The binder covers a surface built from strands, loops and a short stretch of helix on a DUF4440 domain-containing protein from Sphingomonadales. Aromatic and aliphatic side chains lie there among charged and polar groups.

Target sequence: MKGLAGIAIIVAIWSSIPGPATSAPAQDDAAKWRADLVAFADRFDRAQLAKDRAALEDMIADDLIFIDRSGARSGKEAFIEGWTRPRVHYDPVVLIDRIVVPLGADSGIVTAETTLGGISDGVRFTSRFRFADTFKRIRGRWQAVHIQVTGLPAPPAP

Starting binder, a 70-residue helical miniprotein: SPEARAALDAEATAFRREVARKMRKLGKEIGGLMFFLPPEDVLRVLLRKKELSPEDRREAEALLRRYRAL

Computed backbone of the complex, before any changes:
Amino acid sequence: MKGLAGIAIIVAIWSSIPGPATSAPAQDDAAKWRADLVAFADRFDRAQLAKDRAALEDMIADDLIFIDRSGARSGKEAFIEGWTRPRVHYDPVVLIDRIVVPLGADSGIVTAETTLGGISDGVRFTSRFRFADTFKRIRGRWQAVHIQVTGLPAPPAP
Amino acid sequence: SPEARAALDAEATAFRREVARKMRKLGKEIGGLMFFLPPEDVLRVLLRKKELSPEDRREAEALLRRYRAL
């Protein structure tokens, strides 16, 4: 019975095909991954506003590429020095249109719009910009590897 | 006009970049200012720095006068 032998081989091949991926475990993993990255991004934003140099040194890759509001490129030291200047004080911020873009299991982009306000050297400022922070998980730790800031015009007056 | 302001912002940004390039200690301090301050406000902060040269102080003041004329 040649057909039964062929059916048995087909069944064995069919059985070696990966089982149906249950969407529940994959969805749980994706949701946990996203929540983990968002929690890190929140800690990173808080560390910036709190001027927490030690936290920022741990959260930023040594080879960071930073592109500032002016389009100038710099690195980790300049980014930390800029955020942690003694004579700057920041207002609380609200993030608008936050988007998380997965780039694989160990990387992602978090982007948002914000209006940063504060006082720097006695000068009140308000700066509207969009940022894109690229994070990589390296040896189990999230770190910022690329940060870009794009200045936006102030909203129209009411 | 918005176009006149945009052109002036470009000039102020170029001025700040030149100051940061020339003066390494002040350059690190200025670099941080630029990623969250509009160009006009950067000029006001620069004018509060004792380290700013007389030449650069005059240029910053000239740029601010042009902003006031918009």

Nothing here is measured: the structures are computed, and each effect comes from comparing predicted interfaces. Each round mutates the working design, the best binder so far, and is judged against it.

## Round 1: positions 35 and 41

The binder receives tyrosine in place of Phe35 and arginine in place of Asp41. Phe35, in helix 2, rests against target Phe66 and Asp68, while Asp41, in helix 3, only grazes target Phe125. Predicted affinity falls sharply, and both mutations are dropped. The complex cannot be modelled reliably, so the new contacts are unknown and neither mutation can be singled out.

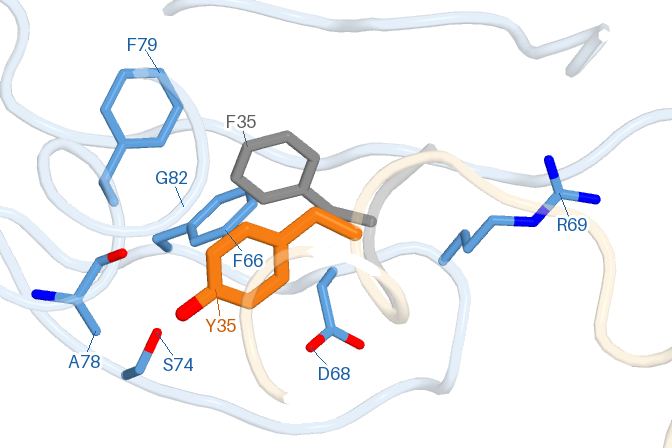
Tyrosine (orange) in place of binder Phe35 (gray), with target residues including Phe66, Asp68 and Phe79 in blue. Each close-up shows one of several predicted models, with close polar atoms joined by dashes; some don't hold up in repeat predictions, and the text doesn't count them.

## Round 2: position 34

Asparagine goes in place of Met34, a helix 2 residue with no consistent target contact. Predicted affinity is essentially unchanged, and methionine stays. Asparagine finds no lasting partner either, which may explain the tolerance.

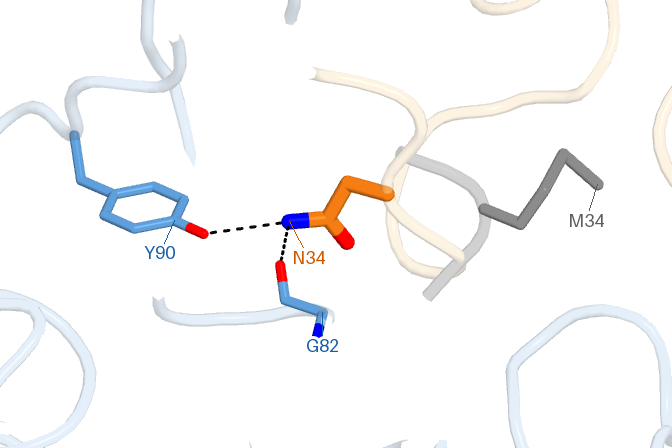
Asparagine in place of Met34 near target Gly82 and Tyr90, with the old binder overlaid on the new pose.

## Round 3: position 37

This round puts methionine in place of Leu37, which lies in the loop after helix 2 and leans on target Phe125. The mutation is predicted to improve binding and enters the working design. Methionine keeps the Phe125 contact, and binder Pro38 now also meets target Thr126. An unbranched, flexible hydrophobic side chain may let the loop settle more closely on this strand.

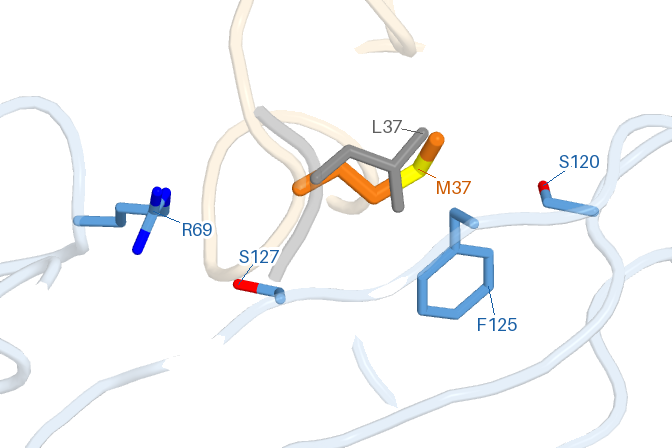
Methionine in place of Leu37, with target Ser120, Phe125 and Ser127.

## Round 4: positions 35 and 38

The mutations are glutamine in place of Phe35 and arginine in place of Pro38. In the working design, Phe35 touches target Phe66, Asp68, Ala78, Phe79 and Gly82, and its backbone hydrogen-bonds to that of Arg69. Pro38, in the loop, lies against target Thr126 and Ser127.

Predicted affinity increases greatly, and both mutations are carried forward. Gln35 retains the Phe66, Asp68 and Arg69 interactions and hydrogen-bonds to the backbone of target Ala78. Arg38 keeps proline's contacts, and both it and binder Asp41 form hydrogen bonds to the target's Thr126 backbone. Pairing with these backbone groups plausibly helps, although the round cannot divide the credit between the mutations.

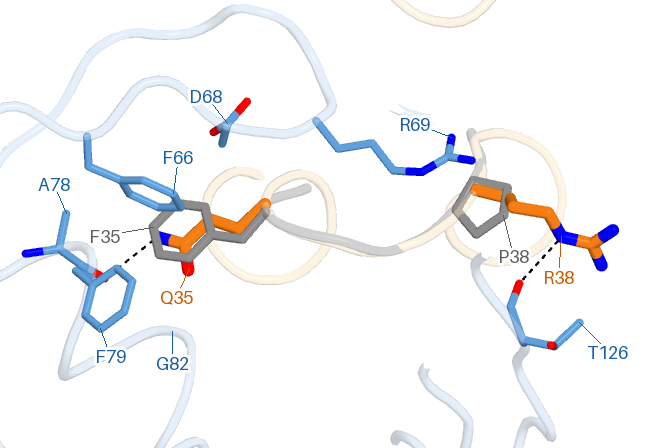
Glutamine in place of Phe35 and arginine in place of Pro38, with target residues including Phe66, Ala78 and Thr126.

## Round 5: position 23

Serine is tried in place of Met23, a loop residue without a stable partner on the target. The variant ranks about level and is not adopted. Serine also makes no regular contact. Binder Arg17, Glu29 and Met37 lose their links to target Ser70, Arg87 and Ser120, respectively, suggesting that these matter little.

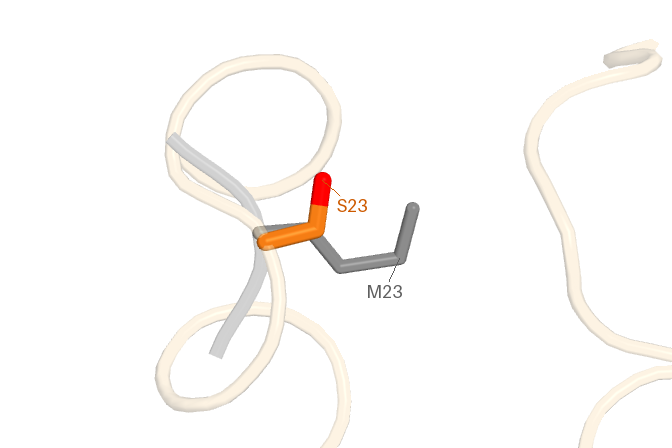
Serine in place of Met23, with no target residue near enough to draw.

## Round 6: position 41

Here the binder has glutamate in place of Asp41, which contacts target Phe125 and hydrogen-bonds to the Thr126 backbone. Predicted affinity is much lower, so aspartate remains.

Glutamate preserves both interactions, but binder Arg38 no longer packs against Thr126. Elsewhere, binder Glu29 switches its salt bridge from target Arg87 to Arg85, and Gln35 reaches target Gly82. The extra methylene may disturb the fit around Thr126, though the contacts hardly explain so large a loss.

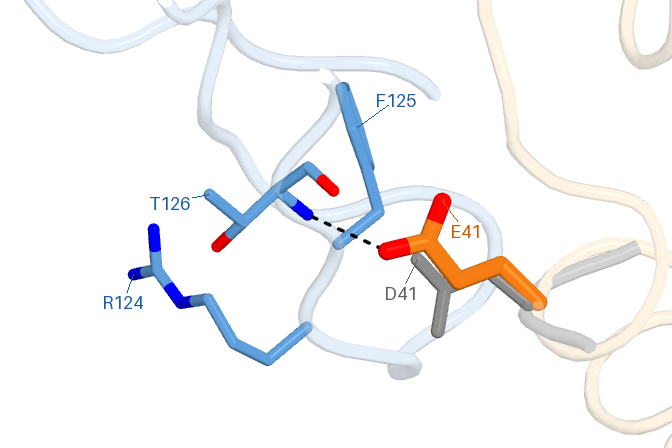
Glutamate in place of Asp41, with target Arg124, Phe125 and Thr126.

## Round 7: position 29

Valine stands in place of Glu29, a helix 2 residue that forms a salt bridge with target Arg87 but also sits near the like-charged Asp121. Predicted affinity holds steady, and the working design keeps glutamate. Valine has no persistent target contact. Removing an attraction and a repulsion together may roughly cancel out.

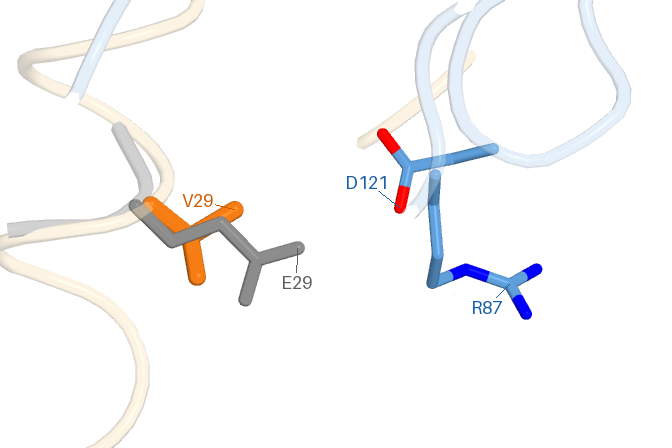
Valine in place of Glu29, with target Arg87 and Asp121.

## Round 8: position 44

This round tests phenylalanine in place of Arg44, which reaches from helix 3 to target Val123. The mutation is predicted to impair binding severely and is discarded. Phenylalanine still touches Val123, while the binder's Glu29 and Met37 lose target Arg87 and Ser120. Those contacts also vanish harmlessly in round 5, so they explain little. The site may suit a flexible, charged side chain better than a rigid ring.

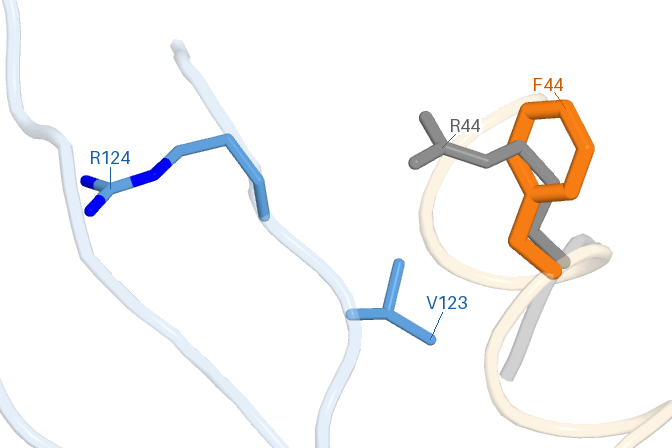
Phenylalanine in place of Arg44, with target Val123 and Arg124.

## Round 9: positions 38 and 49

The binder takes serine in place of Arg38 and glutamine in place of Lys49. Arg38 lies along target Thr126 and Ser127, bonded to the Thr126 backbone. Lys49, in the loop after helix 3, forms a salt bridge with target Asp121 close to the positive Arg87.

The pair ranks far worse and is rejected. Ser38 merely brushes target Arg69, and Gln49 makes a hydrogen bond to Asp121 instead of a salt bridge. Binder Asp41 also loses its bond to Thr126. Release of that strand is a plausible cause, but either mutation could contribute.

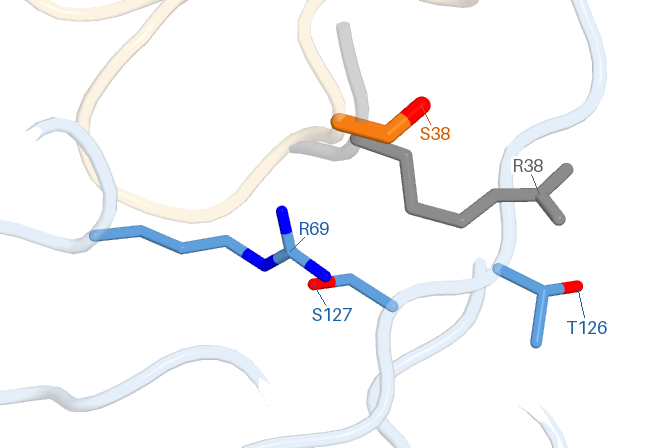
Serine in place of Arg38, with target Arg69, Thr126 and Ser127.

## Round 10: position 38

The single mutation is tryptophan in place of Arg38, the loop's link to target Thr126 and Ser127. Predicted affinity decreases steeply, and arginine is retained. Tryptophan lies instead against target Arg69, Leu152 and Pro153. Binder Gln35 loses target Asp68, and binder Arg17 and Met34 lose their links to Ser70. The bulky ring appears to shift the interface without replacing arginine's hydrogen bond.

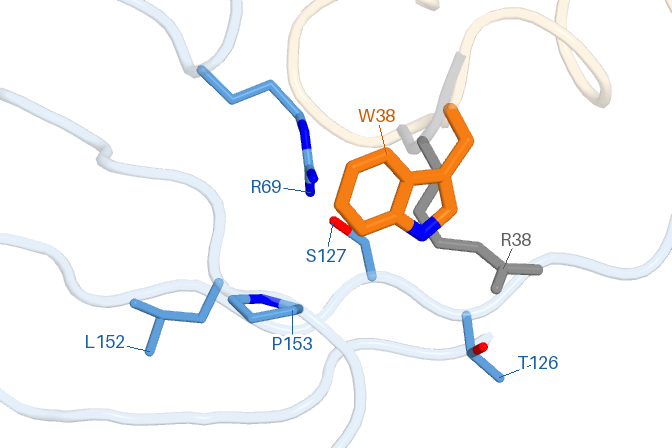
Tryptophan in place of Arg38, with target Arg69, Thr126, Ser127, Leu152 and Pro153.

## Round 11: position 38

Alanine in place of Arg38 removes most of the side chain that runs along target Thr126 and Ser127. Predicted affinity is far lower, and the working design stands. Alanine makes only glancing contact with target Arg69, Thr126 and Ser127, and neither it nor binder Asp41 bonds to the Thr126 backbone. This suggests that arginine both grips the strand and helps hold Asp41 in position.

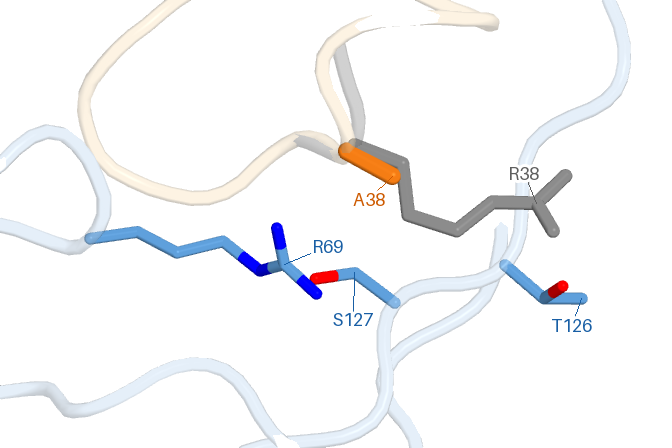
Alanine in place of Arg38, with target Arg69, Thr126 and Ser127.

## Round 12: position 36

Arginine is introduced in place of Phe36. This helix 2 residue nestles among target Phe66, Trp83, Leu116, Phe129 and Val149, and its backbone hydrogen-bonds to Ser127. Predicted affinity stays about the same, so phenylalanine is kept. Arginine maintains the hydrogen bond and the contacts with Trp83, Leu116 and Phe129. Its aliphatic stem may substitute for part of the ring.

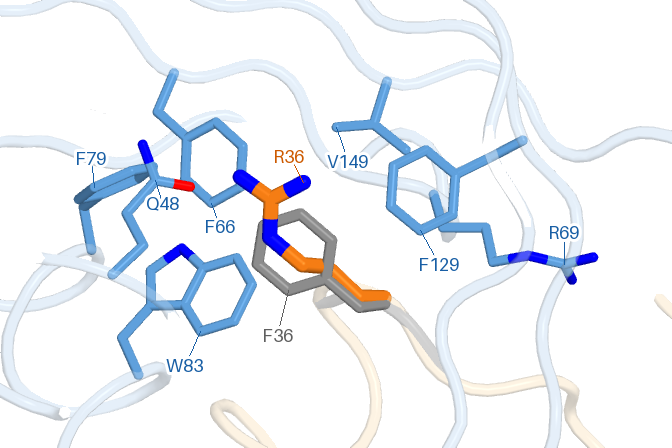
Arginine in place of Phe36, with target residues including Phe66, Trp83 and Phe129.

## Round 13: position 36

Leucine goes in place of Phe36, in the same hydrophobic pocket around target Trp83 and Phe129. The variant ranks about equal and is not carried forward. Leucine reproduces all of phenylalanine's contacts, including the backbone bond to target Ser127. Together with the arginine result, this suggests that the pocket accepts nonpolar surface without requiring a ring.

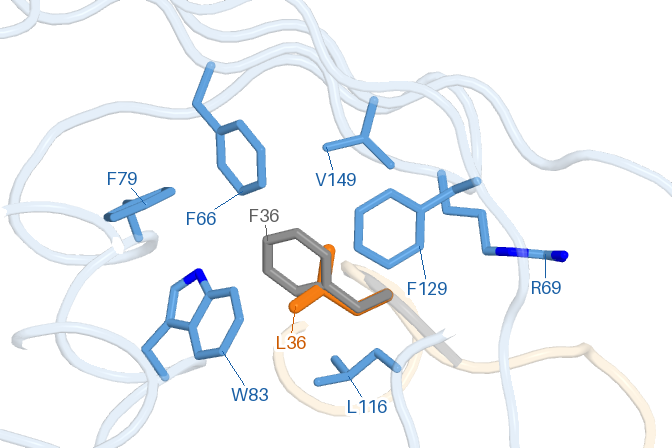
Leucine in place of Phe36, with target residues including Trp83, Leu116, Phe129 and Val149.

## Round 14: position 16

This round puts methionine in place of Arg16, a helix 1 residue with no sustained target contact. Predicted affinity rises, and the mutation joins the working design. Methionine does not engage the target either, but neighboring Arg17 adds a hydrogen bond to target Ser70 alongside its existing backbone-directed one. The effect is probably indirect, perhaps through the positioning of helix 1.

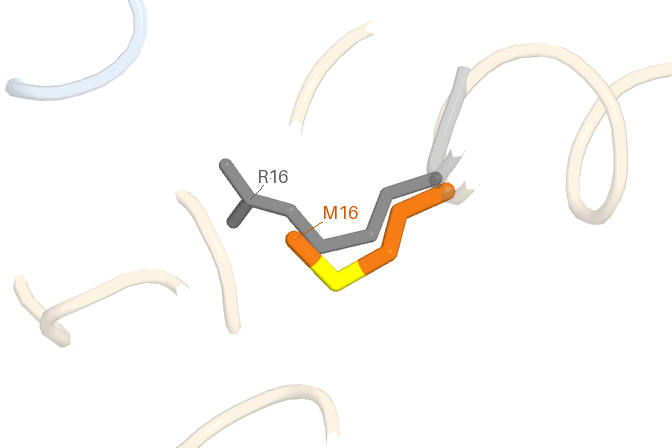
Methionine in place of Arg16, with no target residue within drawing range.

## Round 15: positions 41 and 49

The variant combines isoleucine in place of Asp41 with arginine in place of Lys49. Asp41 contacts target Phe125 and the Thr126 backbone, and Lys49 pairs with target Asp121 near Arg87.

Together they are predicted to impair binding greatly, and neither is kept. Isoleucine still meets Phe125, but its side chain cannot hydrogen-bond to Thr126. Arg49 loses the salt bridge while staying near the like-charged Arg87. Binder Arg38 also trades packing against Thr126 for target Arg69. Lost polar interactions at either mutated site could be responsible.

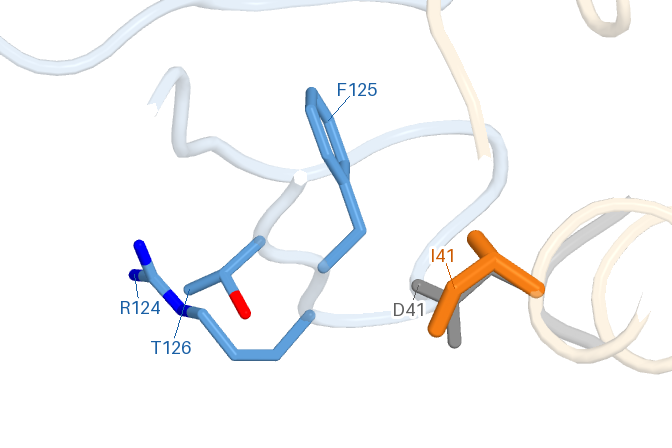
Isoleucine in place of Asp41, with target Arg124, Phe125 and Thr126.

## Round 16: position 35

Methionine is tested in place of Gln35, which touches target Phe66 and Asp68 and bonds to the backbones of Arg69 and Ala78. Predicted affinity shows no clear change, and glutamine stays. Methionine gives up the Ala78 hydrogen bond but packs against Ala78 and Phe79, preserving the other interactions, while binder Phe36 loses target Phe129. The added nonpolar contact may make up for the missing bond.

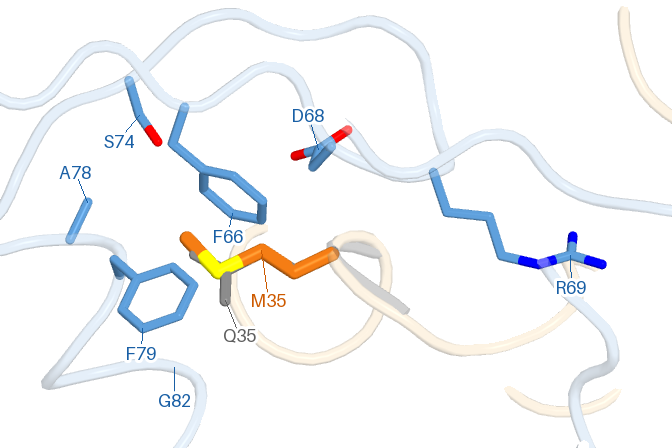
Methionine in place of Gln35, with target residues including Phe66, Asp68, Ala78 and Phe79.

## Round 17: position 38

The binder receives tyrosine in place of Arg38, which contacts target Ser127 and bonds to the Thr126 backbone. The variant ranks worse and is set aside, though the loss is smaller than with alanine or tryptophan. Tyrosine touches target Arg69, Thr126, Ser127 and Ala154 and hydrogen-bonds to the backbones of Arg128, Leu152 and Ala154. Neither it nor binder Asp41 bonds to Thr126, however, and the new interactions apparently compensate only in part.

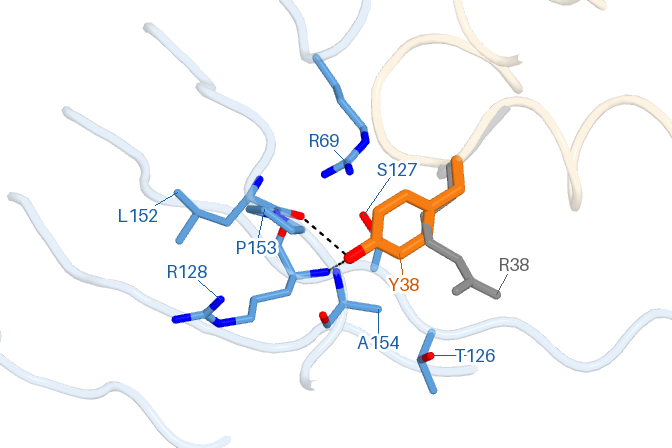
Tyrosine in place of Arg38, with target residues including Thr126, Arg128, Leu152 and Ala154.

## The resulting design

The best design is the one from round 14, carrying Met16, Gln35, Met37 and Arg38. It ranks far better than the starting binder, and its interface is predicted with confidence.

Final binder sequence: SPEARAALDAEATAFMREVARKMRKLGKEIGGLMQFMRPEDVLRVLLRKKELSPEDRREAEALLRRYRAL

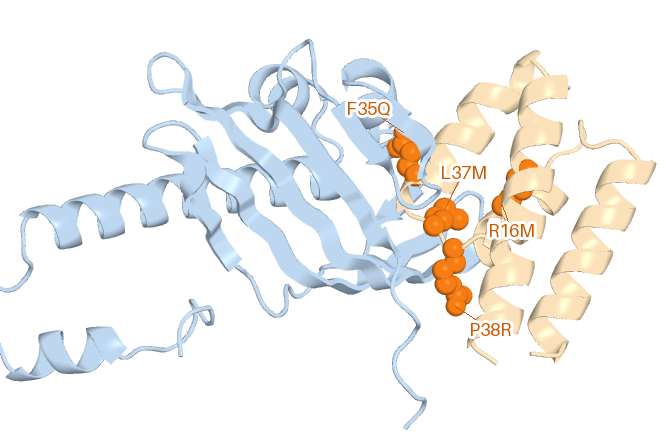
The final complex, with the target in pale blue, the binder in pale orange and the side chains that differ from the start as orange spheres.

## What the predictions favor

The predictions favor a binder that grips the target strand from Val123 to Ser127. Arginine at binder position 38 and aspartate at 41 both hydrogen-bond to the target's Thr126 backbone, and methionine at 37 covers Phe125. Small or aromatic replacements at 38 are best avoided, as is even the conservative glutamate at 41.

Helix 2 is more permissive. Binder position 35 takes glutamine or methionine against target Phe66 and Asp68. Position 36 takes phenylalanine, leucine or arginine in the pocket around target Trp83, always with its backbone bonded to Ser127.

Near target Val123, arginine is strongly preferred to phenylalanine at binder position 44. Lys49, paired with target Asp121, is prudent to keep, although it is never mutated alone. Binder positions 23, 29 and 34 tolerate the replacements tried, while methionine at 16 improves predicted affinity without a direct contact. Overall, the models favor precise polar pairing at the target's Thr126 backbone over additional bulk or contacts elsewhere.